Biochemist: The target is the tail terminator, with this sequence: MSEFVPPYQSRRDTIVAFLQSRPELHALGLPEEDSVYQADTTMSPETKPFIVVRMGETEAQLASSSAQPGDLWTYDEFGDYNRASKITKEALRLLAEFLVDVPTADGRLSQVSDRGVGADLADDGFDALVIPGHFAAIGNGS

The starting minibinder is: SMTKEEKKAFAKFLRKYIKAMKGNIKQWKRDIAAETDKKAIETYTEFVEQMQGKIKRHKQFIKDL

This is the structural model for those sequences.
């Protein structure tokens, strides 16, 4: 298993690249390429499942560290609730366990806190079931 | 299944992460001790506990290889 090579981009784009790289998610049915997006992307996902990552405003701070809430939304077919749920849970687990102490353009990302799976949604625009996952990205100001 | 060499490389990454996490915990505990904002103290105390749990799990991952 090779070390994740951070892209030296924002926290959000680092999380996107990390998730896209994970074979554990590919094994659950997430496409190996072009299946994880940031919320402001102009790209239109062509196949399900896919994940969209959104970051909120930084909320908790120490002298040299800040926590930024974020969401990952797994979009899938309505008949594939179990697949979408497994992808969301595994994505949160992978972030929490293995995205540790990496550099980003926004400073060093120390860890991700798994904040749990949210209530499922429907998205008429993608004709999709959505299973949201909640997290916080914690970074040192170094 | 993993080969012997793949297991060795993965264990090396996990030990590296454990060292980084221990350093983060030490820094966060210092920052918490100097902090006066109750919400920040509570939040980062939780983060310290979570990272201590990660260290335990990563040590177990190494043991199970």
């Amino acid at each position: 298993m090779s070390e994740f090579v951070p892209p030296y981009q924002s926290r959000r784009d680092t999380i996107v690249a990390f998730l896209q790289s994970r074979p554990e998610l590919h094994a659950l049915g997430l496409p190996e390429e072009d299946s994880v997006y940031q919320a402001d992307t102009t790209m239109s996902p062509e196949t399900k499942p896919f994940i969209v990552v959104r970051m909120g405003e930084t909320e908790a701070q120490l002298a040299s560290s800040s926590a930024q809430p974020g969401d990952l939304w797994t979009y899938d077919e309505f008949g594939d609730y179990n697949r979408a749920s497994k992808i969301t849970k595994e994505a949160l687990r992978l972030l929490a366990e293995f995205l540790v102490d990496v550099p980003t353009a926004d400073g060093r990302l120390s860890q991700v806190s798994d904040r749990g799976v949210g209530a499922d949604l429907a998205d008429d625009g993608f004709d999709a079931l959505v299973i949201p996952g909640h997290f916080a990205a914690i970074g040192n100001g170094s | 299944s993993m080969t012997k060499e793949e297991k060795k490389a993965f264990a090396k990454f996990l030990r590296k992460y454990i060292k980084a996490m221990k350093g983060n915990i030490k820094q966060w505990k210092r920052d918490i001790a100097a902090e006066t904002d109750k919400k920040a103290i509570e939040t980062y105390t939780e983060f310290v506990e979570q990272m201590q749990g990660k260290i335990k799990r990563h040590k177990q991952f190494i043991k199970d290889l």

Structural biologist: Every structure and binding outcome here comes from prediction rather than experiment.

Biochemist: The first step is N24K/R57Q on the binder. What happens?

Structural biologist: It is predicted to be strongly deleterious, so the start remains the working design. Binder N24 only grazes target S110 and N140, while binder R57 forms a salt bridge with target E97, which glutamine cannot do. That loss may matter, but the variant cannot be placed reliably on the target, and neither edit can be blamed alone.

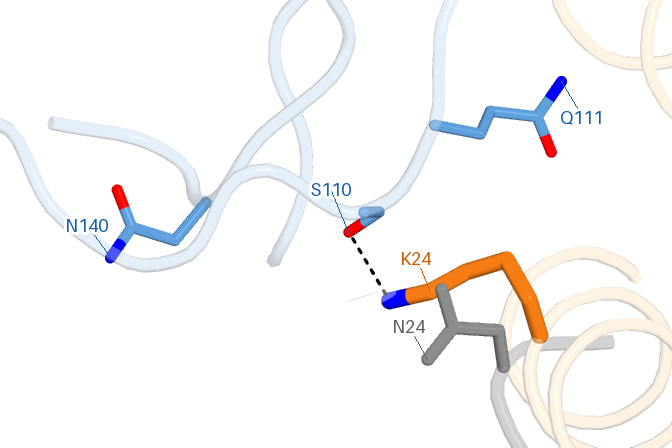
N24K beside target S110, Q111 and N140, with the old side chain in gray, the new one in orange and target residues in blue. Only one of the repeated predictions is pictured each time, with dashes for its possible hydrogen bonds; the text goes by what most predictions agree on, which may be fewer bonds.

Biochemist: What about F13H?

Structural biologist: The prediction is neutral, and the edit is not kept. In the binder's first helix, histidine rests against target E3 just as phenylalanine does, so either ring seems to serve.

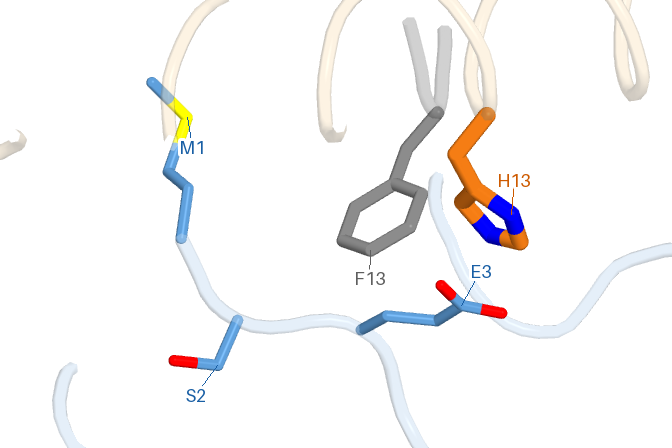
F13H with target M1, S2 and E3.

Biochemist: And F47Y, in the second helix?

Structural biologist: Also predicted to be neutral, so the binder keeps F47. Both rings lie against target A67, S113 and I138. The variant adds a backbone hydrogen bond with target Q111, to no evident advantage.

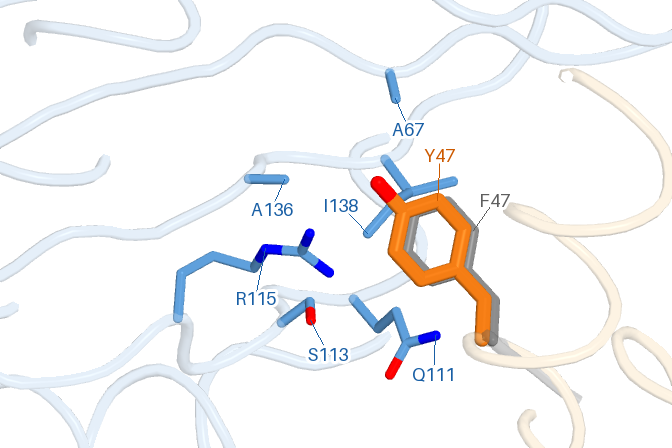
F47Y among target A67, Q111, S113 and I138.

Biochemist: How does N24Y fare?

Structural biologist: It is predicted to be strongly beneficial and enters the working design. Where asparagine hardly reaches the target, tyrosine lies against target D101 and S110 and hydrogen-bonds to D101. The longer side chain probably fills an underused space, its ring covering the strand surface while its hydroxyl offers a polar partner.

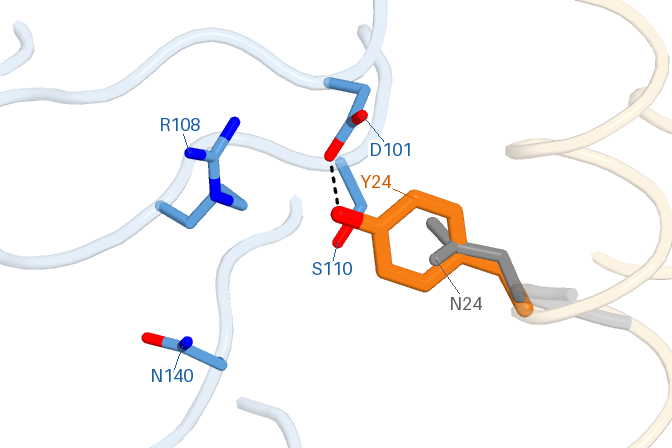
N24Y with target D101, R108, S110 and N140.

Biochemist: What does Y17L do on that background?

Structural biologist: This edit is predicted to be beneficial and is carried forward. Leucine gives up tyrosine's hydrogen bond to the backbone of target F98 but still sits against target F98 and V100, and binder F10 now reaches F98 too. A compact, nonpolar side chain may fit this hydrophobic patch more comfortably.

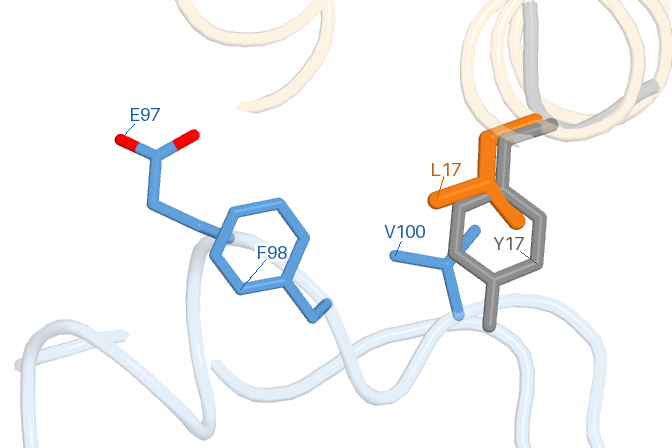
Y17L beside target E97, F98 and V100.

Biochemist: Next is W28Y/F61R, one edit in each helix.

Structural biologist: The pair is predicted to be beneficial, and both join the working design. Binder W28 lies against target S110, Q111 and I138; tyrosine keeps the I138 contact and hydrogen-bonds to target S110 and N140. Binder F61 only brushes target E97 and F98, whereas arginine forms a salt bridge with E97, despite nearing the positive charge of target R93.

Elsewhere, binder Y24 and Q27 engage target N140, binder F47 trades a backbone hydrogen bond with target Q111 for contact with target A136, and binder H58 loses a hydrogen bond to target E97. Better polar pairing may explain the gain, but the credit cannot be divided between the edits.

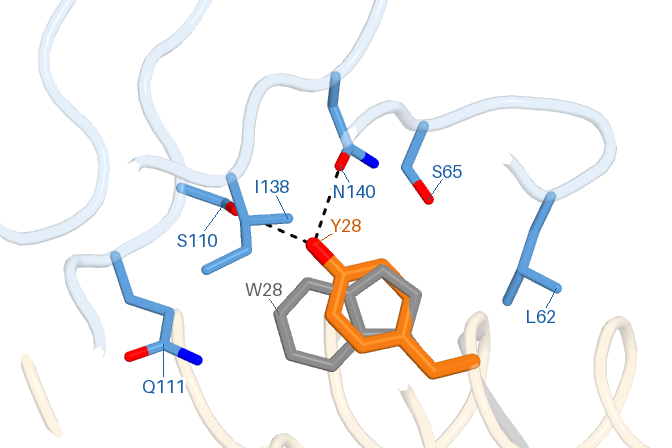
W28Y with target S110, Q111, I138 and N140.

Biochemist: What comes of D31T?

Structural biologist: It is predicted to be deleterious and is dropped. Binder D31 touches target L62 and hydrogen-bonds to target S64, while threonine merely skims target A63. Binder Y24 and Q27 also lose contacts with target N140, and binder Y28 with target I138, although binder L14 gains one with target F98. The short, branched side chain seems poorly shaped to hold this loop.

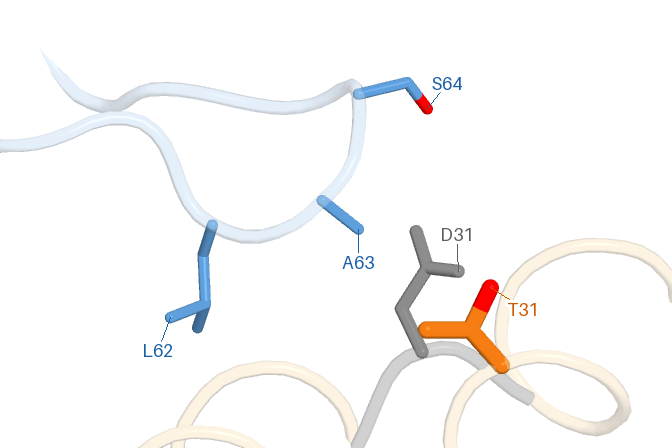
D31T next to target L62, A63 and S64.

Biochemist: And introducing a charge with F10E?

Structural biologist: That comes out neutral in the prediction and is not adopted. Binder F10 sits against target M1 and F98, whereas glutamate scarcely meets M1. Binder F13 picks up contact with M1, perhaps compensating. Binder R61 loses its salt bridge to target E97, suggesting that this bridge is dispensable.

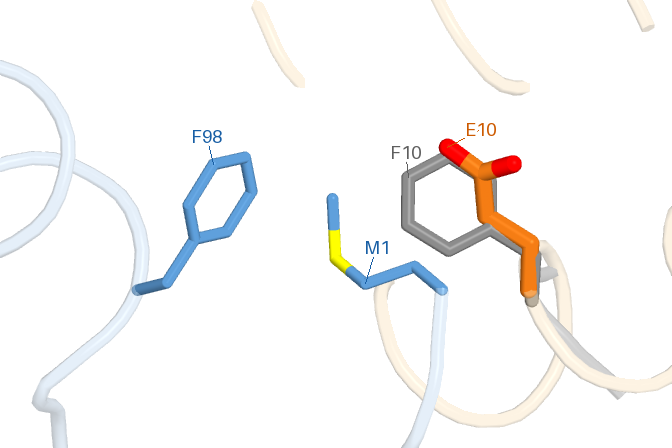
F10E with target M1 and F98.

Biochemist: How about Y44F/Q50E?

Structural biologist: Together they are predicted to be neutral, leaving the working design unchanged. Binder Y44 lies along target A60, Q61, L62 and S65, hydrogen-bonding to S65 and the target backbone from S65 to A67. Phenylalanine loses those bonds but extends its packing to target S66, A67 and I138, possibly an even trade. At binder position 50, glutamate preserves glutamine's hydrogen bond to target S113.

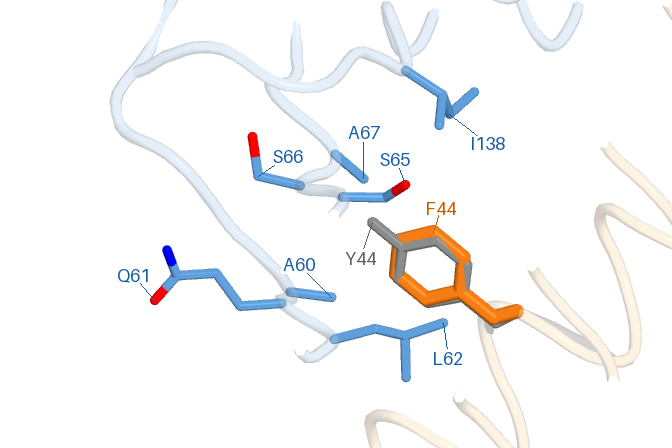
Y44F with target A60, Q61, L62, S65, S66, A67 and I138.

Biochemist: What is the outcome for Q27L/H58R?

Structural biologist: The predicted effect is deleterious, so neither is kept. Leucine cannot make the hydrogen bonds from binder Q27 to target S64 and N140. Arginine retains the bond from binder H58 to the backbone of target E97 and adds a salt bridge, but loses histidine's packing against target E97 and F98. Binder L17 also comes away from F98. Either edit could be responsible, and the added charge pair evidently does not cover the losses.

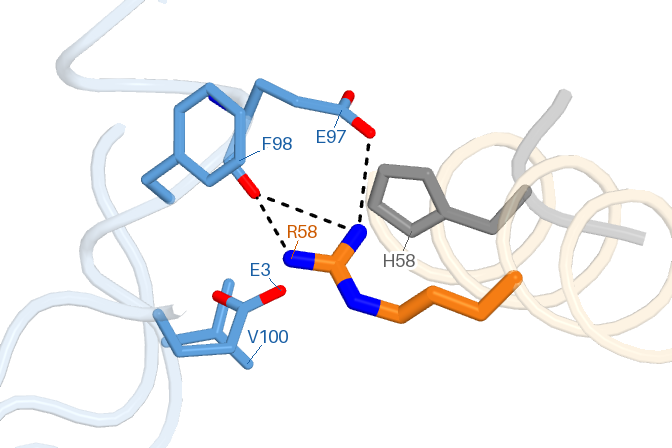
H58R near target E3, E97, F98 and V100.

Biochemist: And D31L/R57F?

Structural biologist: This step is predicted to be strongly deleterious and is set aside. Leucine loses aspartate's contact with target L62 and its hydrogen bond to target S64. Phenylalanine leans on target E97 but cannot replace arginine's salt bridge. Binder Y28 also loses its bond to target S110 and its contact with target I138. Both edits put hydrophobic groups beside polar partners, so both may contribute.

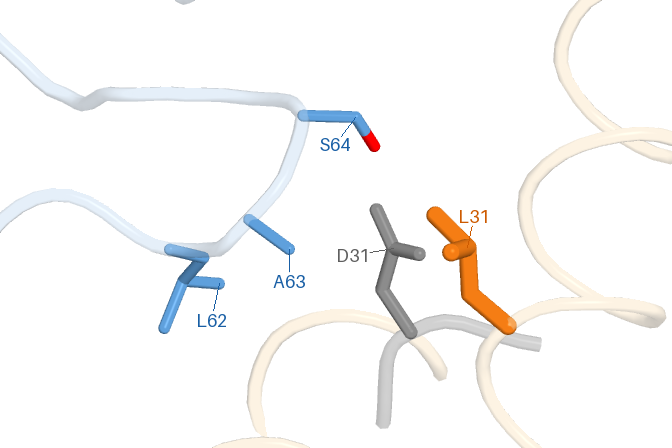
D31L beside target L62, A63 and S64.

Biochemist: What does F13K/D31E give?

Structural biologist: A neutral prediction, and the working design stands. Lysine gives up the contact between binder F13 and target E3 and approaches the like charge of target R22. Glutamate preserves aspartate's interactions with target L62 and S64, adding contact with target A63 and a bond to the S64 backbone. That loop seems to accept either acid, though a gain from one edit could mask a loss from the other.

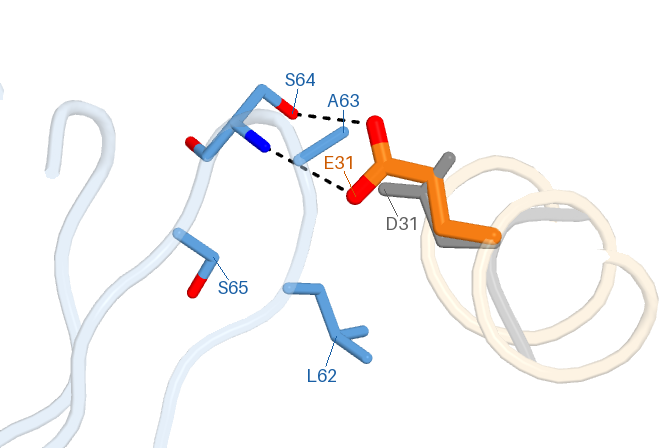
D31E with target L62, A63, S64 and S65.

Biochemist: What happens with Y44M?

Structural biologist: It is predicted to be neutral, and the binder retains Y44. Methionine only grazes target L62, giving up tyrosine's broad packing and hydrogen bonds, and binder Q27 loses its bonds to target S64 and N140. Some contacts appear, including binder F47 against L62, but they do not really explain why so much loss is tolerated.

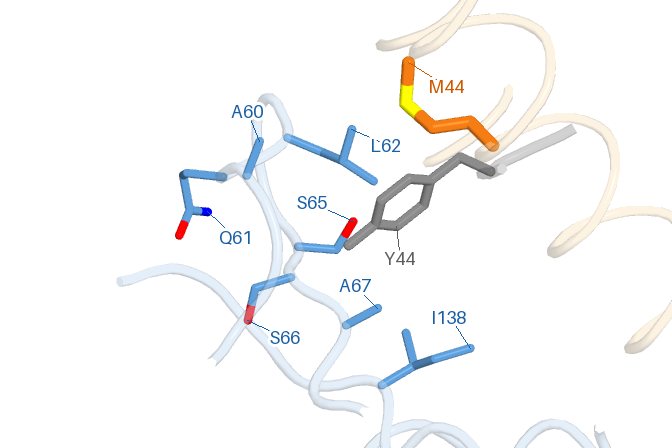
Y44M among target A60, Q61, L62, S65, S66 and A67.

Biochemist: And the charge changes in Q50R/R57E?

Structural biologist: They are predicted to be strongly deleterious and are not carried forward. In the working design, binder Q50 hydrogen-bonds to target S113 and binder R57 pairs with target E97. The variant has no dependable binding arrangement, so its contacts are unknown, but glutamate could repel E97. Every step replacing R57 fares much worse, which implicates it, although each includes another edit.

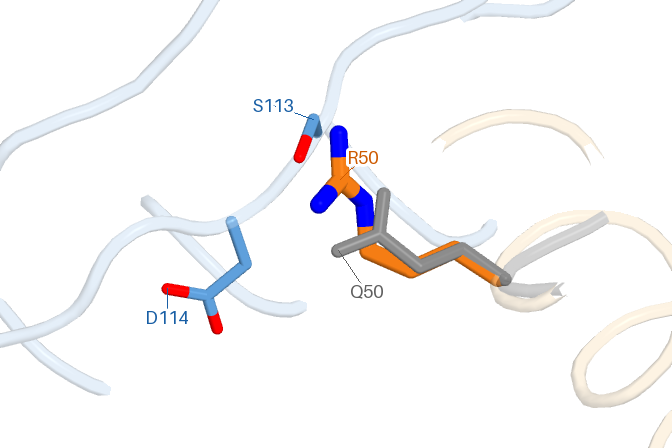
Q50R near target S113 and D114, with the variant laid onto the earlier design's pose.

Biochemist: What about a larger side chain, with I32W?

Structural biologist: Neutral is the prediction, so isoleucine stays. Tryptophan settles against target L62, which isoleucine hardly reaches, but binder Y24, Q27 and Y28 lose interactions with target N140, S64 and S110, respectively. The extra bulk appears to redistribute contacts without improving the fit.

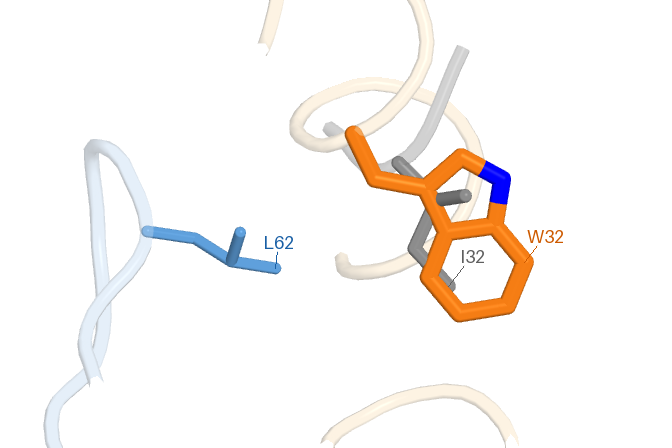
I32W beside target L62.

Biochemist: And F10M?

Structural biologist: This edit is predicted to be neutral as well and is not taken up. Methionine keeps phenylalanine's contact with target M1 and loses the one with target F98. Since glutamate is also tolerated, this binder position seems to ask little of its side chain.

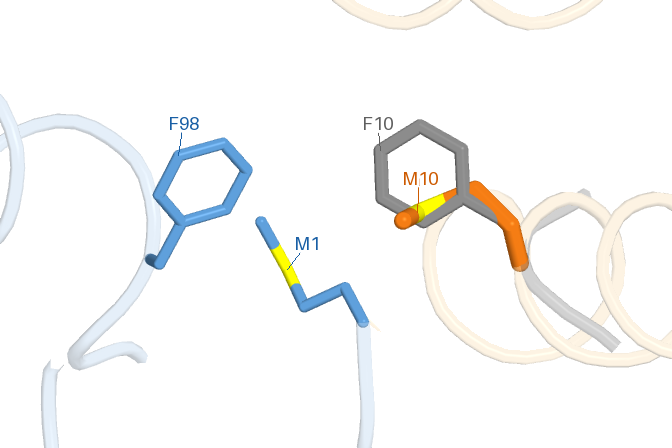
F10M with target M1 and F98.

Biochemist: Which design ranks best overall?

Structural biologist: The working design carrying Y17L/N24Y/W28Y/F61R. It is predicted to bind far better than the start, and its interface is modelled with confidence. Its sequence is: SMTKEEKKAFAKFLRKLIKAMKGYIKQYKRDIAAETDKKAIETYTEFVEQMQGKIKRHKQRIKDL

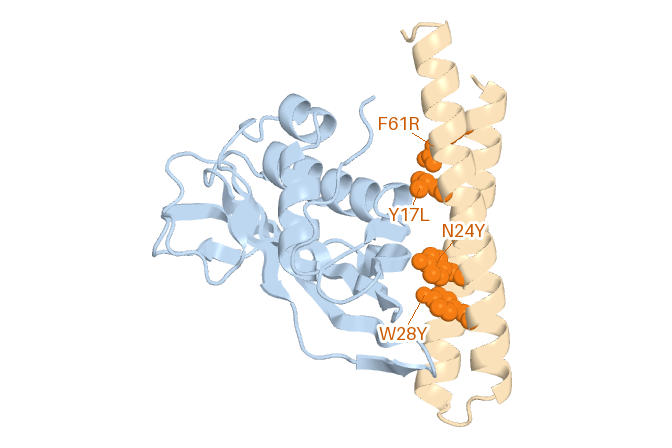
The whole final complex, with the target in pale blue, the binder in pale orange and side chains that differ from the start as orange spheres.

Biochemist: So what does this target want from a binder?

Structural biologist: The predictions favor two helices that combine hydrophobic packing with matched polar groups. On the binder's first helix, the clearest preferences are tyrosine at 24, reaching target D101 and S110, and leucine over tyrosine at 17, against target F98 and V100. Binder position 31 does best with an acid that hydrogen-bonds to target S64. Binder Y28 and R61 are favored as a pair, and a polar binder Q27 is probably worth keeping.

On the second helix, the predictions favor binder R57 opposite target E97, with binder H58 alongside, though that evidence comes from paired edits. Either phenylalanine or tyrosine at binder position 47 covers target A67, S113 and I138. Binder K54 hydrogen-bonds to target Q111 and the backbone of target A96 and V112, but no edit tests its importance.

Binder positions 10, 13, 32 and 44 tolerate the replacements tried, without predicted gain. The changes to avoid are threonine at binder position 31 and combinations that remove the positive charge at 57 or put leucine in place of the hydrogen-bonding side chains at 27 and 31.